# Minibinder side chains against a Lysobacter DUF3558 protein

The target was a DUF3558 domain-containing protein from Lysobacter.

Target sequence: MRLIGMSLAAVLLCACSPASDAPTPVAAANAPDASSSDSVDIEPTVDAPPPVHEPGTPATARSEYSSLAVADCKLTERLEETGDTTHRCPGVANYVLDMHDSDARMSLDVIADGAQPQSLEFWSVASGAFSNLGPRVEWRYPAEAKQPNALIVRYDAFEQPEQPERPTSYLLVVKLAASDSCLVAKLPPGPGQNESARVAADKAQTSACLTPR

Starting binder: NREAKIYRSEAYRKAVREIFRENGLSLRHLGEDRPPPGVVIMSLTEREDETEVVLHYRVGNEIKAARLRVPKQ

Structure prediction before any mutation:
């Protein structure tokens, strides 16, 4: 299988290269961290950024991000009859996510270390239409917390009959709990959507679960 | 019921075959009382002589639609 045409193409491919040793882990790049945006206060220092941090914890709520890009996830199940798939995607802290694609209706399960998956059932609670998930999950941490207690994910629902190829781009807010994580808010598109989602996430622990429509 | 009649109709089957030919979708279950994987009815609009059907399907990561008319019978 691999004998592979060295010649031709020697294709350094294999290594294509080779340089995989890569240079820049793009990670940084997709840091929407751009949050970097608020890195403002950090002084753009002289040379190396000497981390002058005391071991304190943040005084305000904060976010970390994880990827839902298929390339960053592992396919763990494919049903032959329907083509449905499940991908295990990385999370933060002690969480991972199962991303479900059931006939183009997307959802997530939340999995805390060692625990059973907790299904969020986006297709019954958020929309029954075809959908896509955004490429990233935002995990919210209360001030000074070392564990997140909510997450936010973009959910594009193709639910407009007059414009069937145009999604309604919601942000979904999930409260994280030991065994019964659930969707607590579905924010419609519009100005301030991200801020509204963070406000909802920061109140998620005292919010009621949305119920199926 | 209403959808099953749509799935068996000649108009629906013809549309799905064309979508498949153009986009590589599966023909599994075509002609049965249920949709082939990857193609779903998004909406049905009843008219006097026909039902207007909007189909959704996905090609790669793109969601696409097709409109067709199914005679009432």
């Amino acid at each position: 299988m691999r004998l592979i045409g060295m010649s031709l193409a020697a294709v350094l491919l294999c290594a294509c290269s080779p340089a995989s040793d890569a240079p820049t882990p793009v990670a940084a790049a997709n840091a929407p961290d751009a949050s970097s945006s608020d890195s403002v206060d950090i002084e753009p220092t002289v040379d190396a950024p000497p981390p002058v941090h005391e071991p304190g914890t943040p005084a305000t709520a904060r976010s970390e991000y994880s990827s839902l890009a298929v390339a960053d996830c592992k396919l763990t199940e494919r049903l032959e009859e329907t083509g449905d798939t499940t991908h295990r995607c990385p999370g933060v802290a002690n969480y991972v996510l199962d991303m479900h694609d059931s006939d183009a209706r997307m959802s997530l399960d939340v999995i805390a270390d060692g625990a059973q998956p907790q299904s969020l059932e986006f297709w019954s609670v958020a929309s029954g239409a075809f959908s896509n998930l955004g490429p990233r999950v935002e995990w919210r941490y209360p001030a000074e917390a070392k564990q997140p207690n909510a997450l936010i994910v973009r959910y594009d629902a193709f639910e407009q009959p007059e414009q069937p190829e145009r999604p309604t781009s919601y942000l979904l807010v999930v409260k994280l709990a030991a065994s019964d994580s659930c969707l607590v808010a579905k924010l419609p598109p519009g100005p301030g959507q991200n801020e509204s989602a963070r406000v909802a996430a920061d109140k998620a622990q005292t919010s009621a679960c949305l119920t199926p429509r | 019921n209403r959808e099953a009649k749509i799935y068996r109709s000649e108009a629906y089957r013809k549309a799905v075959r064309e979508i498949f030919r153009e986009n590589g979708l599966s023909l599994r279950h075509l002609g049965e009382d249920r949709p082939p994987p990857g193609v779903v009815i998004m909406s049905l609009t009843e008219r006097e002589d026909e039902t207007e059907v909007v189909l959704h399907y996905r090609v790669g990561n793109e969601i696409k639609a097709a409109r067709l008319r199914v005679p009432k019978q």

Nothing here was measured: the structures and the effects on binding are all computational predictions.

## The binder's strands over target F130

Taken on its own, V40Q was predicted to favor binding. V40, on the binder's first strand, rested against the target's F130. Glutamine kept that contact and added a hydrogen bond to target R105, while binder R28 gained packing against target E81. A longer side chain with a polar tip probably suited a spot with both an aromatic ring and polar partners in reach. This became the working design.

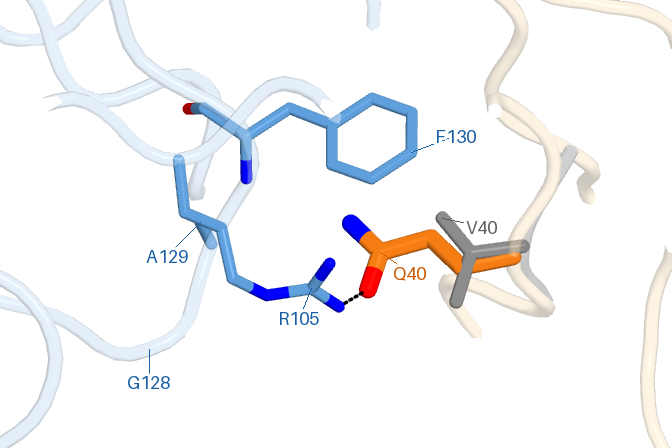
V40Q near target R105 and F130, with the old side chain in gray (overlaid on the new pose), the new one in orange and target residues in blue. The close-ups each come from a single predicted structure, whose polar contacts are dashed; the description keeps to bonds found in a majority of the models.

Modelled binding for the I63L variant was far weaker than for the working design. I63, on the third strand, lay against target F130 and F158. With leucine, no reliable bound arrangement emerged, so there were no new contacts to interpret. I63 stayed.

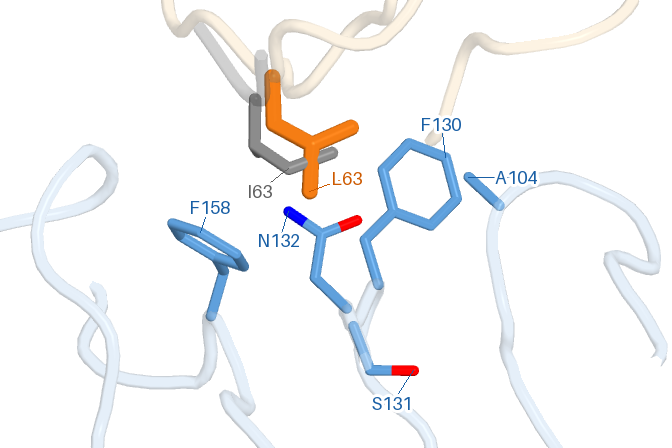
I63L with target F130, N132 and F158.

The predicted change in binding for H56N was an increase. H56, on the second strand, touched target F130, F158 and P164 and hydrogen-bonded to the P164 backbone. The smaller asparagine kept all of this except the F158 contact.

The binder also shifted. Its P37 left target T82, and its Q40 traded the R105 bond for contact with target A129 and hydrogen bonds to the backbone of F130 and F158. Less bulk at 56 may have let Q40 settle there. The working design became V40Q+H56N.

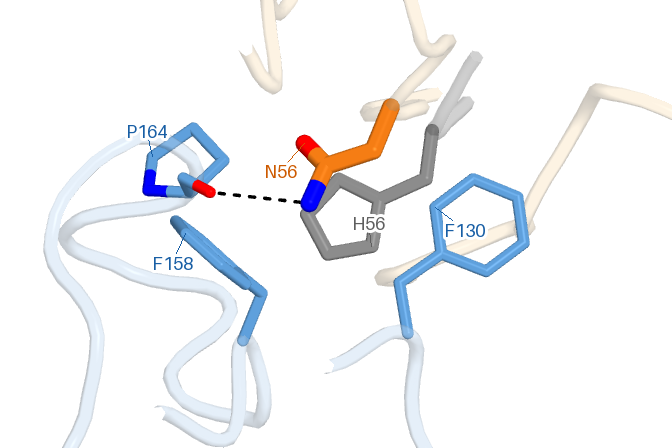
H56N with target F130, F158 and P164.

After Q40Y, the computed affinity was lower. Tyrosine lay against target G128, A129 and F130 but lacked glutamine's backbone hydrogen bonds. The binder moved, its R67 finding the backbone of target P161 and E162 while its N56 lost packing against P164. Glutamine's amide, which can both donate and accept hydrogen bonds, seemed more useful here than a large ring, and Q40 was kept.

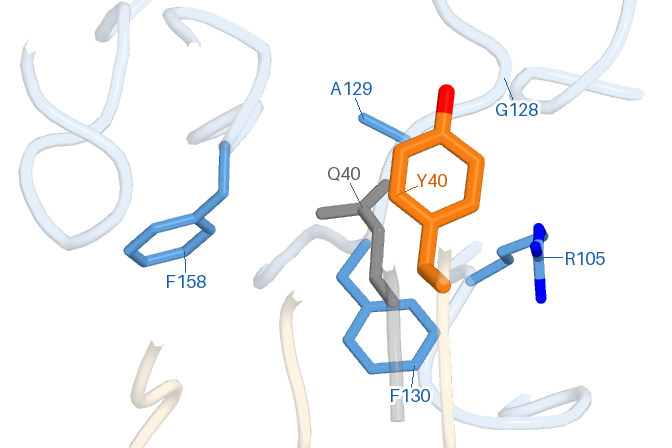
Q40Y with target G128, A129, F130 and F158.

With I63L, now on the V40Q+H56N background, the binder was predicted to hold the target far less firmly. Leucine still touched target F130 and F158, but the pose changed and binder R28 lost a hydrogen bond to the backbone of target E81. Those contacts hardly explained so large a drop. Isoleucine's branch close to the backbone favors strands, and may have mattered for both shape and fit. The swap was dropped.

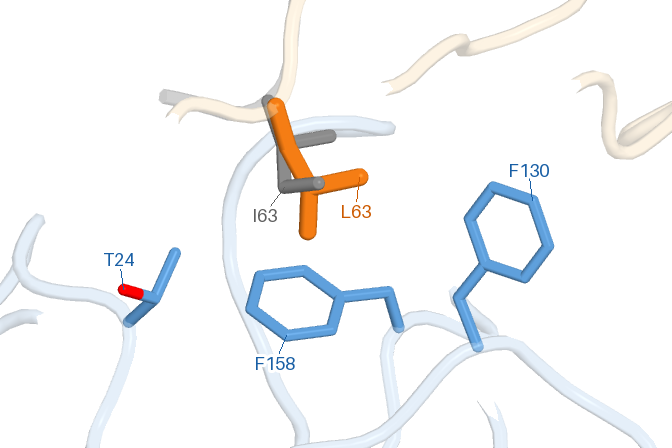
I63L near target F130 and F158, with the old binder overlaid on the new pose.

## The second and third strands, from target D101 to E165

R58P by itself appeared to disfavor binding strongly in the model. R58, on the second strand, formed a salt bridge with target D101 and leaned on A104. Proline touched A104 and F130 but lost the charge pair, and binder N56 lost its packing against target P164. Proline also lacks the backbone NH that strands use to pair, so the cost could have come from charge, backbone geometry or both. R58 stayed.

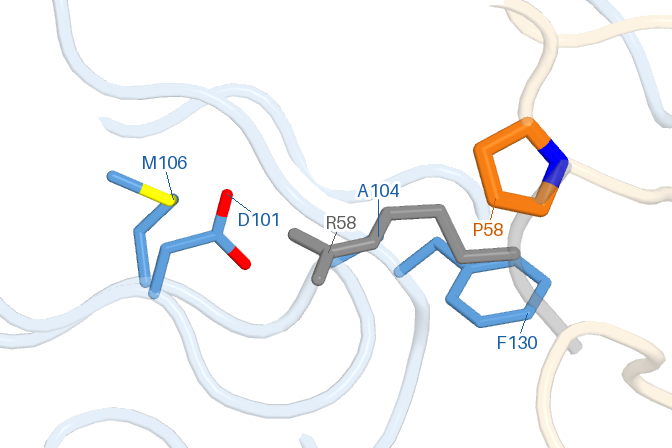
R58P with target D101, A104 and F130.

Predicted binding for the N56Y variant was much weaker than for the working design. Tyrosine kept asparagine's contacts and reached target F158, as histidine had. But the binder shifted: its Q40 exchanged the backbone bond to target F158 for one to G128, its M42 left target Q160, and its R28 lost the bond to target E81. Asparagine had now beaten both rings, suggesting that bulk here disturbed the neighbors. N56 was retained.

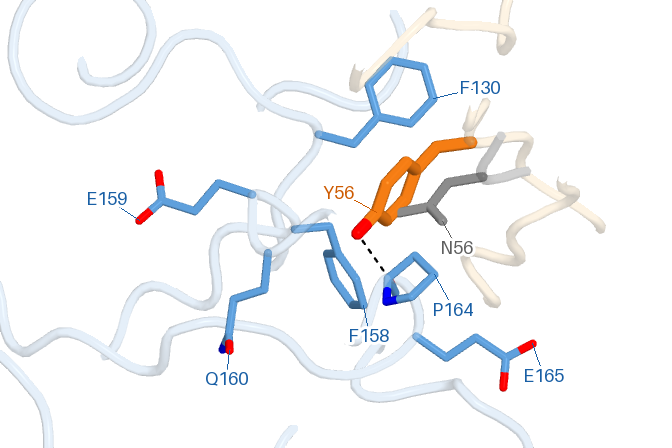
N56Y with target F130, F158 and P164.

For I63R, the computed effect on binding was a large decrease. Arginine hydrogen-bonded to target N132 and the S131 backbone and still touched F158, but gave up F130 as the binder moved. The polar bonds apparently could not replace isoleucine's fit against both rings, so the working design was unchanged.

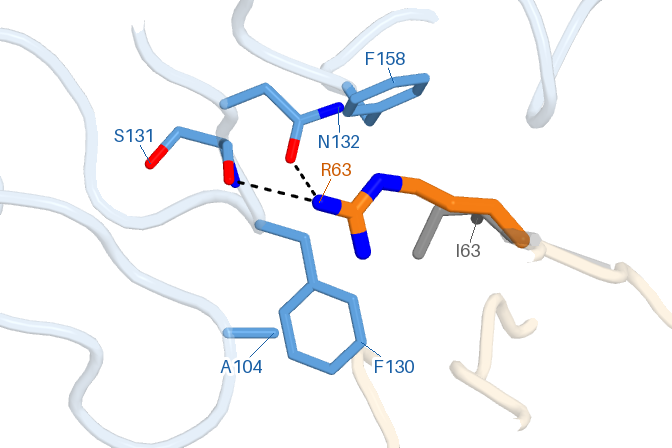
I63R near target F130, S131, N132 and F158, with the old binder overlaid on the new pose.

After A65L, the expected affinity was far lower. A65, on the third strand, sat against target P164 and E165, and its backbone hydrogen-bonded to E165. Leucine touched both residues but lost the bond. In the altered pose, binder M42 left target Q160 and P161, and binder N56 no longer rested on P164. The larger side chain probably pushed the binder off this target loop. Alanine was kept.

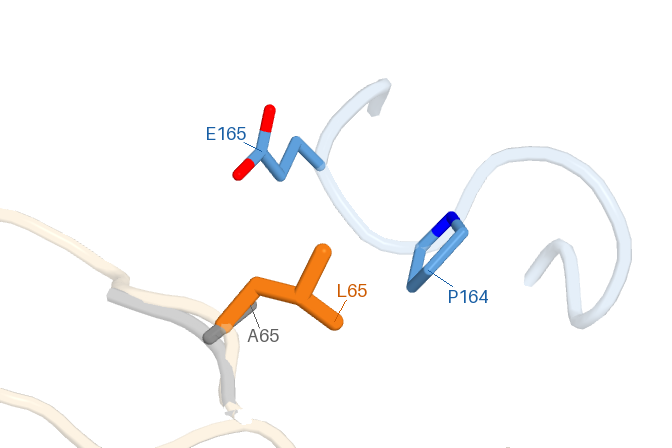
A65L near target P164 and E165, with the old binder overlaid on the new pose.

With I63S, the modelled binder held the target much less firmly. Serine touched only target F158, and binder N56 lost its packing against target F130 and P164 in the shifted pose. Binder R28 traded its backbone bond to target E81 for a salt bridge. Serine, like leucine and arginine, seemed unable to reproduce isoleucine's particular hydrophobic shape, and I63 remained.

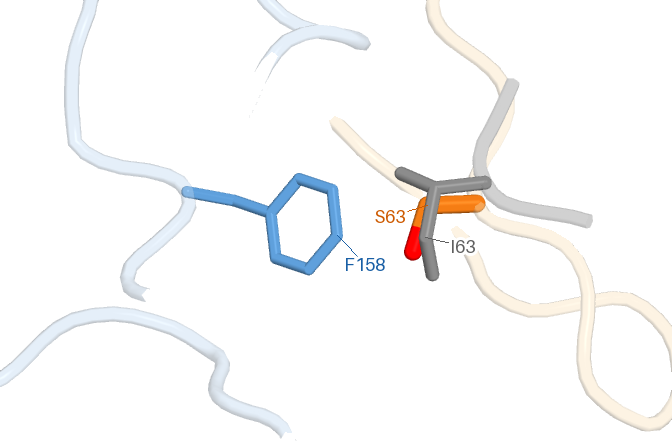
I63S near target F158, with the old binder overlaid on the new pose.

## The first strand along the target's P161 loop

On its own, M42F was predicted to disfavor binding. Binder M42 lay along target E159, Q160, P161 and P164, whereas phenylalanine reached only P164. The binder moved and gained contacts around target E81 and T82, but its Q40 lost A129 and the backbone bonds to F130 and F158. A flexible chain likely followed this loop better than a rigid ring, and the swap was set aside.

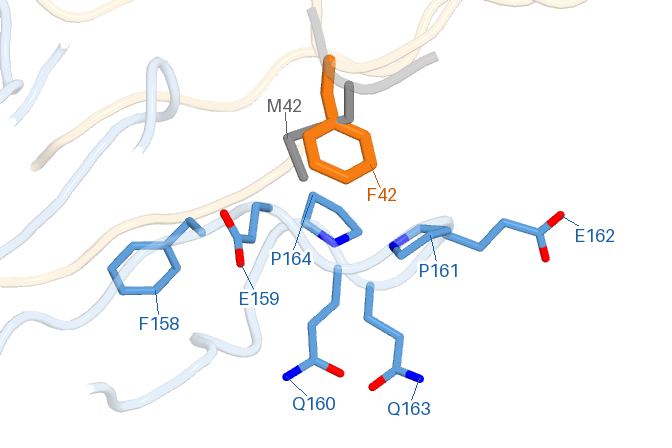
M42F with target E159, Q160, P161 and P164.

Computed binding for the S43A variant was about level with the working design. Binder S43 only grazed target P161, and alanine settled against it. As the pose adjusted, binder Q40 regained target R105 but lost A129 and the F158 bond, and binder N56 lost packing against P164. Gains and losses may have cancelled, and S43 stayed.

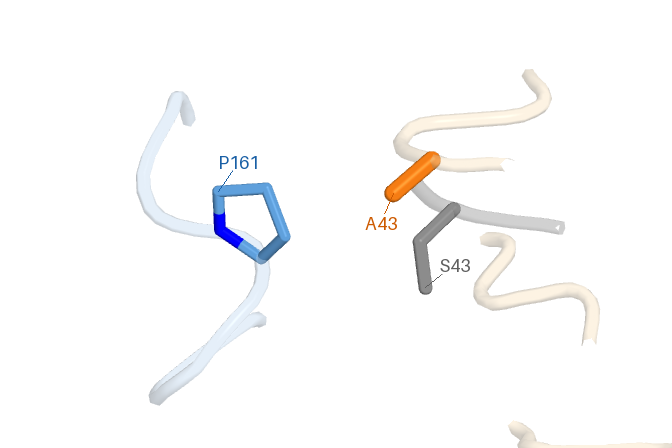
S43A with target P161.

The predicted change in binding for M42R was essentially none. Arginine kept methionine's contacts with target E159 and P161, lost Q160 and P164, and hydrogen-bonded to the F158 backbone. With the binder repositioned, its Q40 switched from that backbone to target G128. The result fit a preference for long, flexible side chains at 42, but offered no gain, so methionine remained.

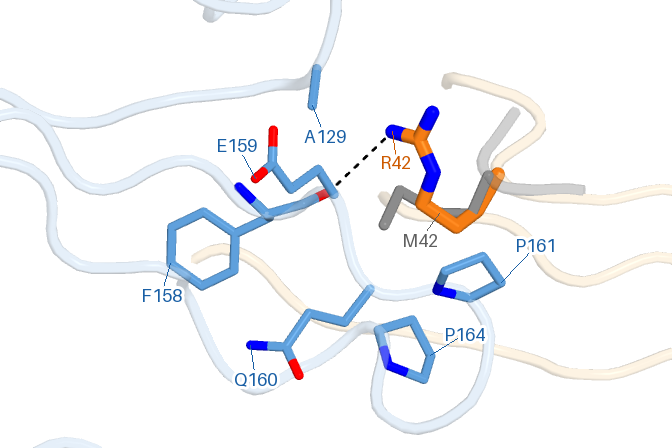
M42R near target F158, E159 and P161, with the old binder overlaid on the new pose.

After S43G, the modelled affinity was lower. Glycine made no lasting target contact, and the pose changed. Serine had contributed so little that the contacts did not explain the loss. Since alanine was tolerated, glycine may have made the strand too flexible. It was not carried forward.

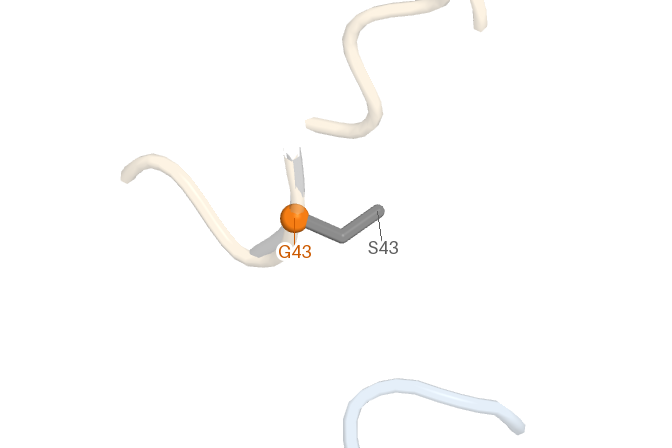
S43G, with the old binder overlaid on the new pose and no target residue close enough to draw.

## The binder loop beside target D103

With G38E, the binder was predicted to hold the target more firmly. G38, in a binder loop, had hydrogen-bonded through its backbone to target D103. Glutamate lost that bond and put a negative charge near D103, which would normally be unfavorable. However, binder R28 gained a salt bridge with D103, while binder P37 came to rest on D103 and formed a backbone hydrogen bond to target R105. The benefit was probably indirect, perhaps from a reshaped loop. The swap was kept.

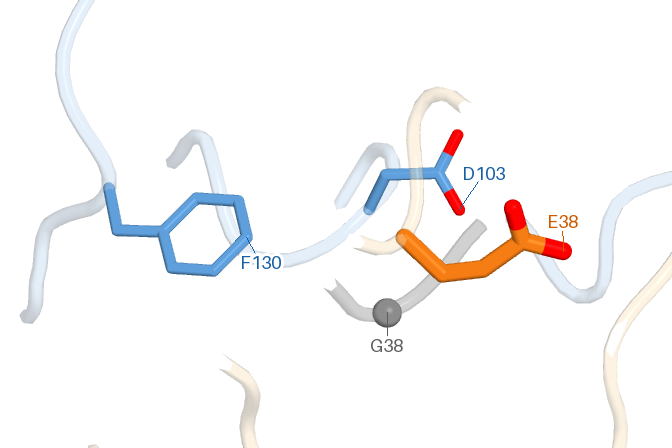
G38E with target D103 and F130.

## What this target wants from a binder

The best design overall was V40Q+H56N+G38E, with a confidently modelled interface and far stronger predicted binding than the start.

Final binder: NREAKIYRSEAYRKAVREIFRENGLSLRHLGEDRPPPEVQIMSLTEREDETEVVLNYRVGNEIKAARLRVPKQ

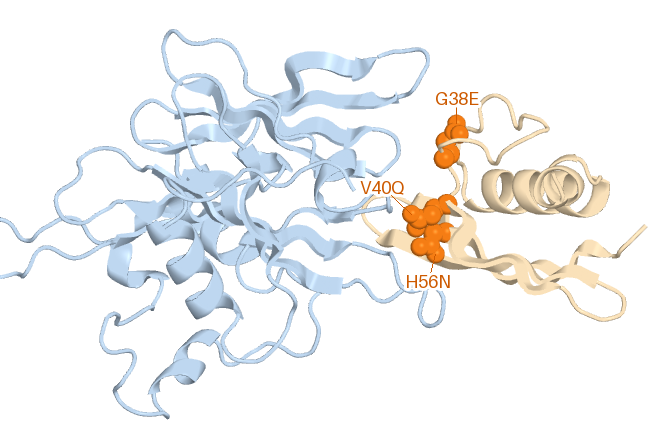
The final complex, with the target in pale blue, the binder in pale orange and the side chains changed from the start as orange spheres.

Around target F130 and F158, the predictions favored isoleucine specifically at binder position 63, glutamine at 40 to reach the target backbone, and a compact asparagine at 56 to bond with the backbone of target P164.

Along the target's E159 to E165 loop, they favored a small alanine at binder position 65, a long, flexible methionine or arginine at 42, and serine or alanine at 43. Binder V54 also touched target P164 but was never varied.

At target D101 and D103, the favored design supplied positive charge from binder R58 and R28, with backbone bonding from P37 nearby. Glutamate at 38 was preferred to glycine, though probably for its effect on neighboring contacts.

The predictions argued against aromatic rings at binder positions 40, 42 and 56, extra bulk at 65, proline at 58, glycine at 43, and even a conservative leucine at 63.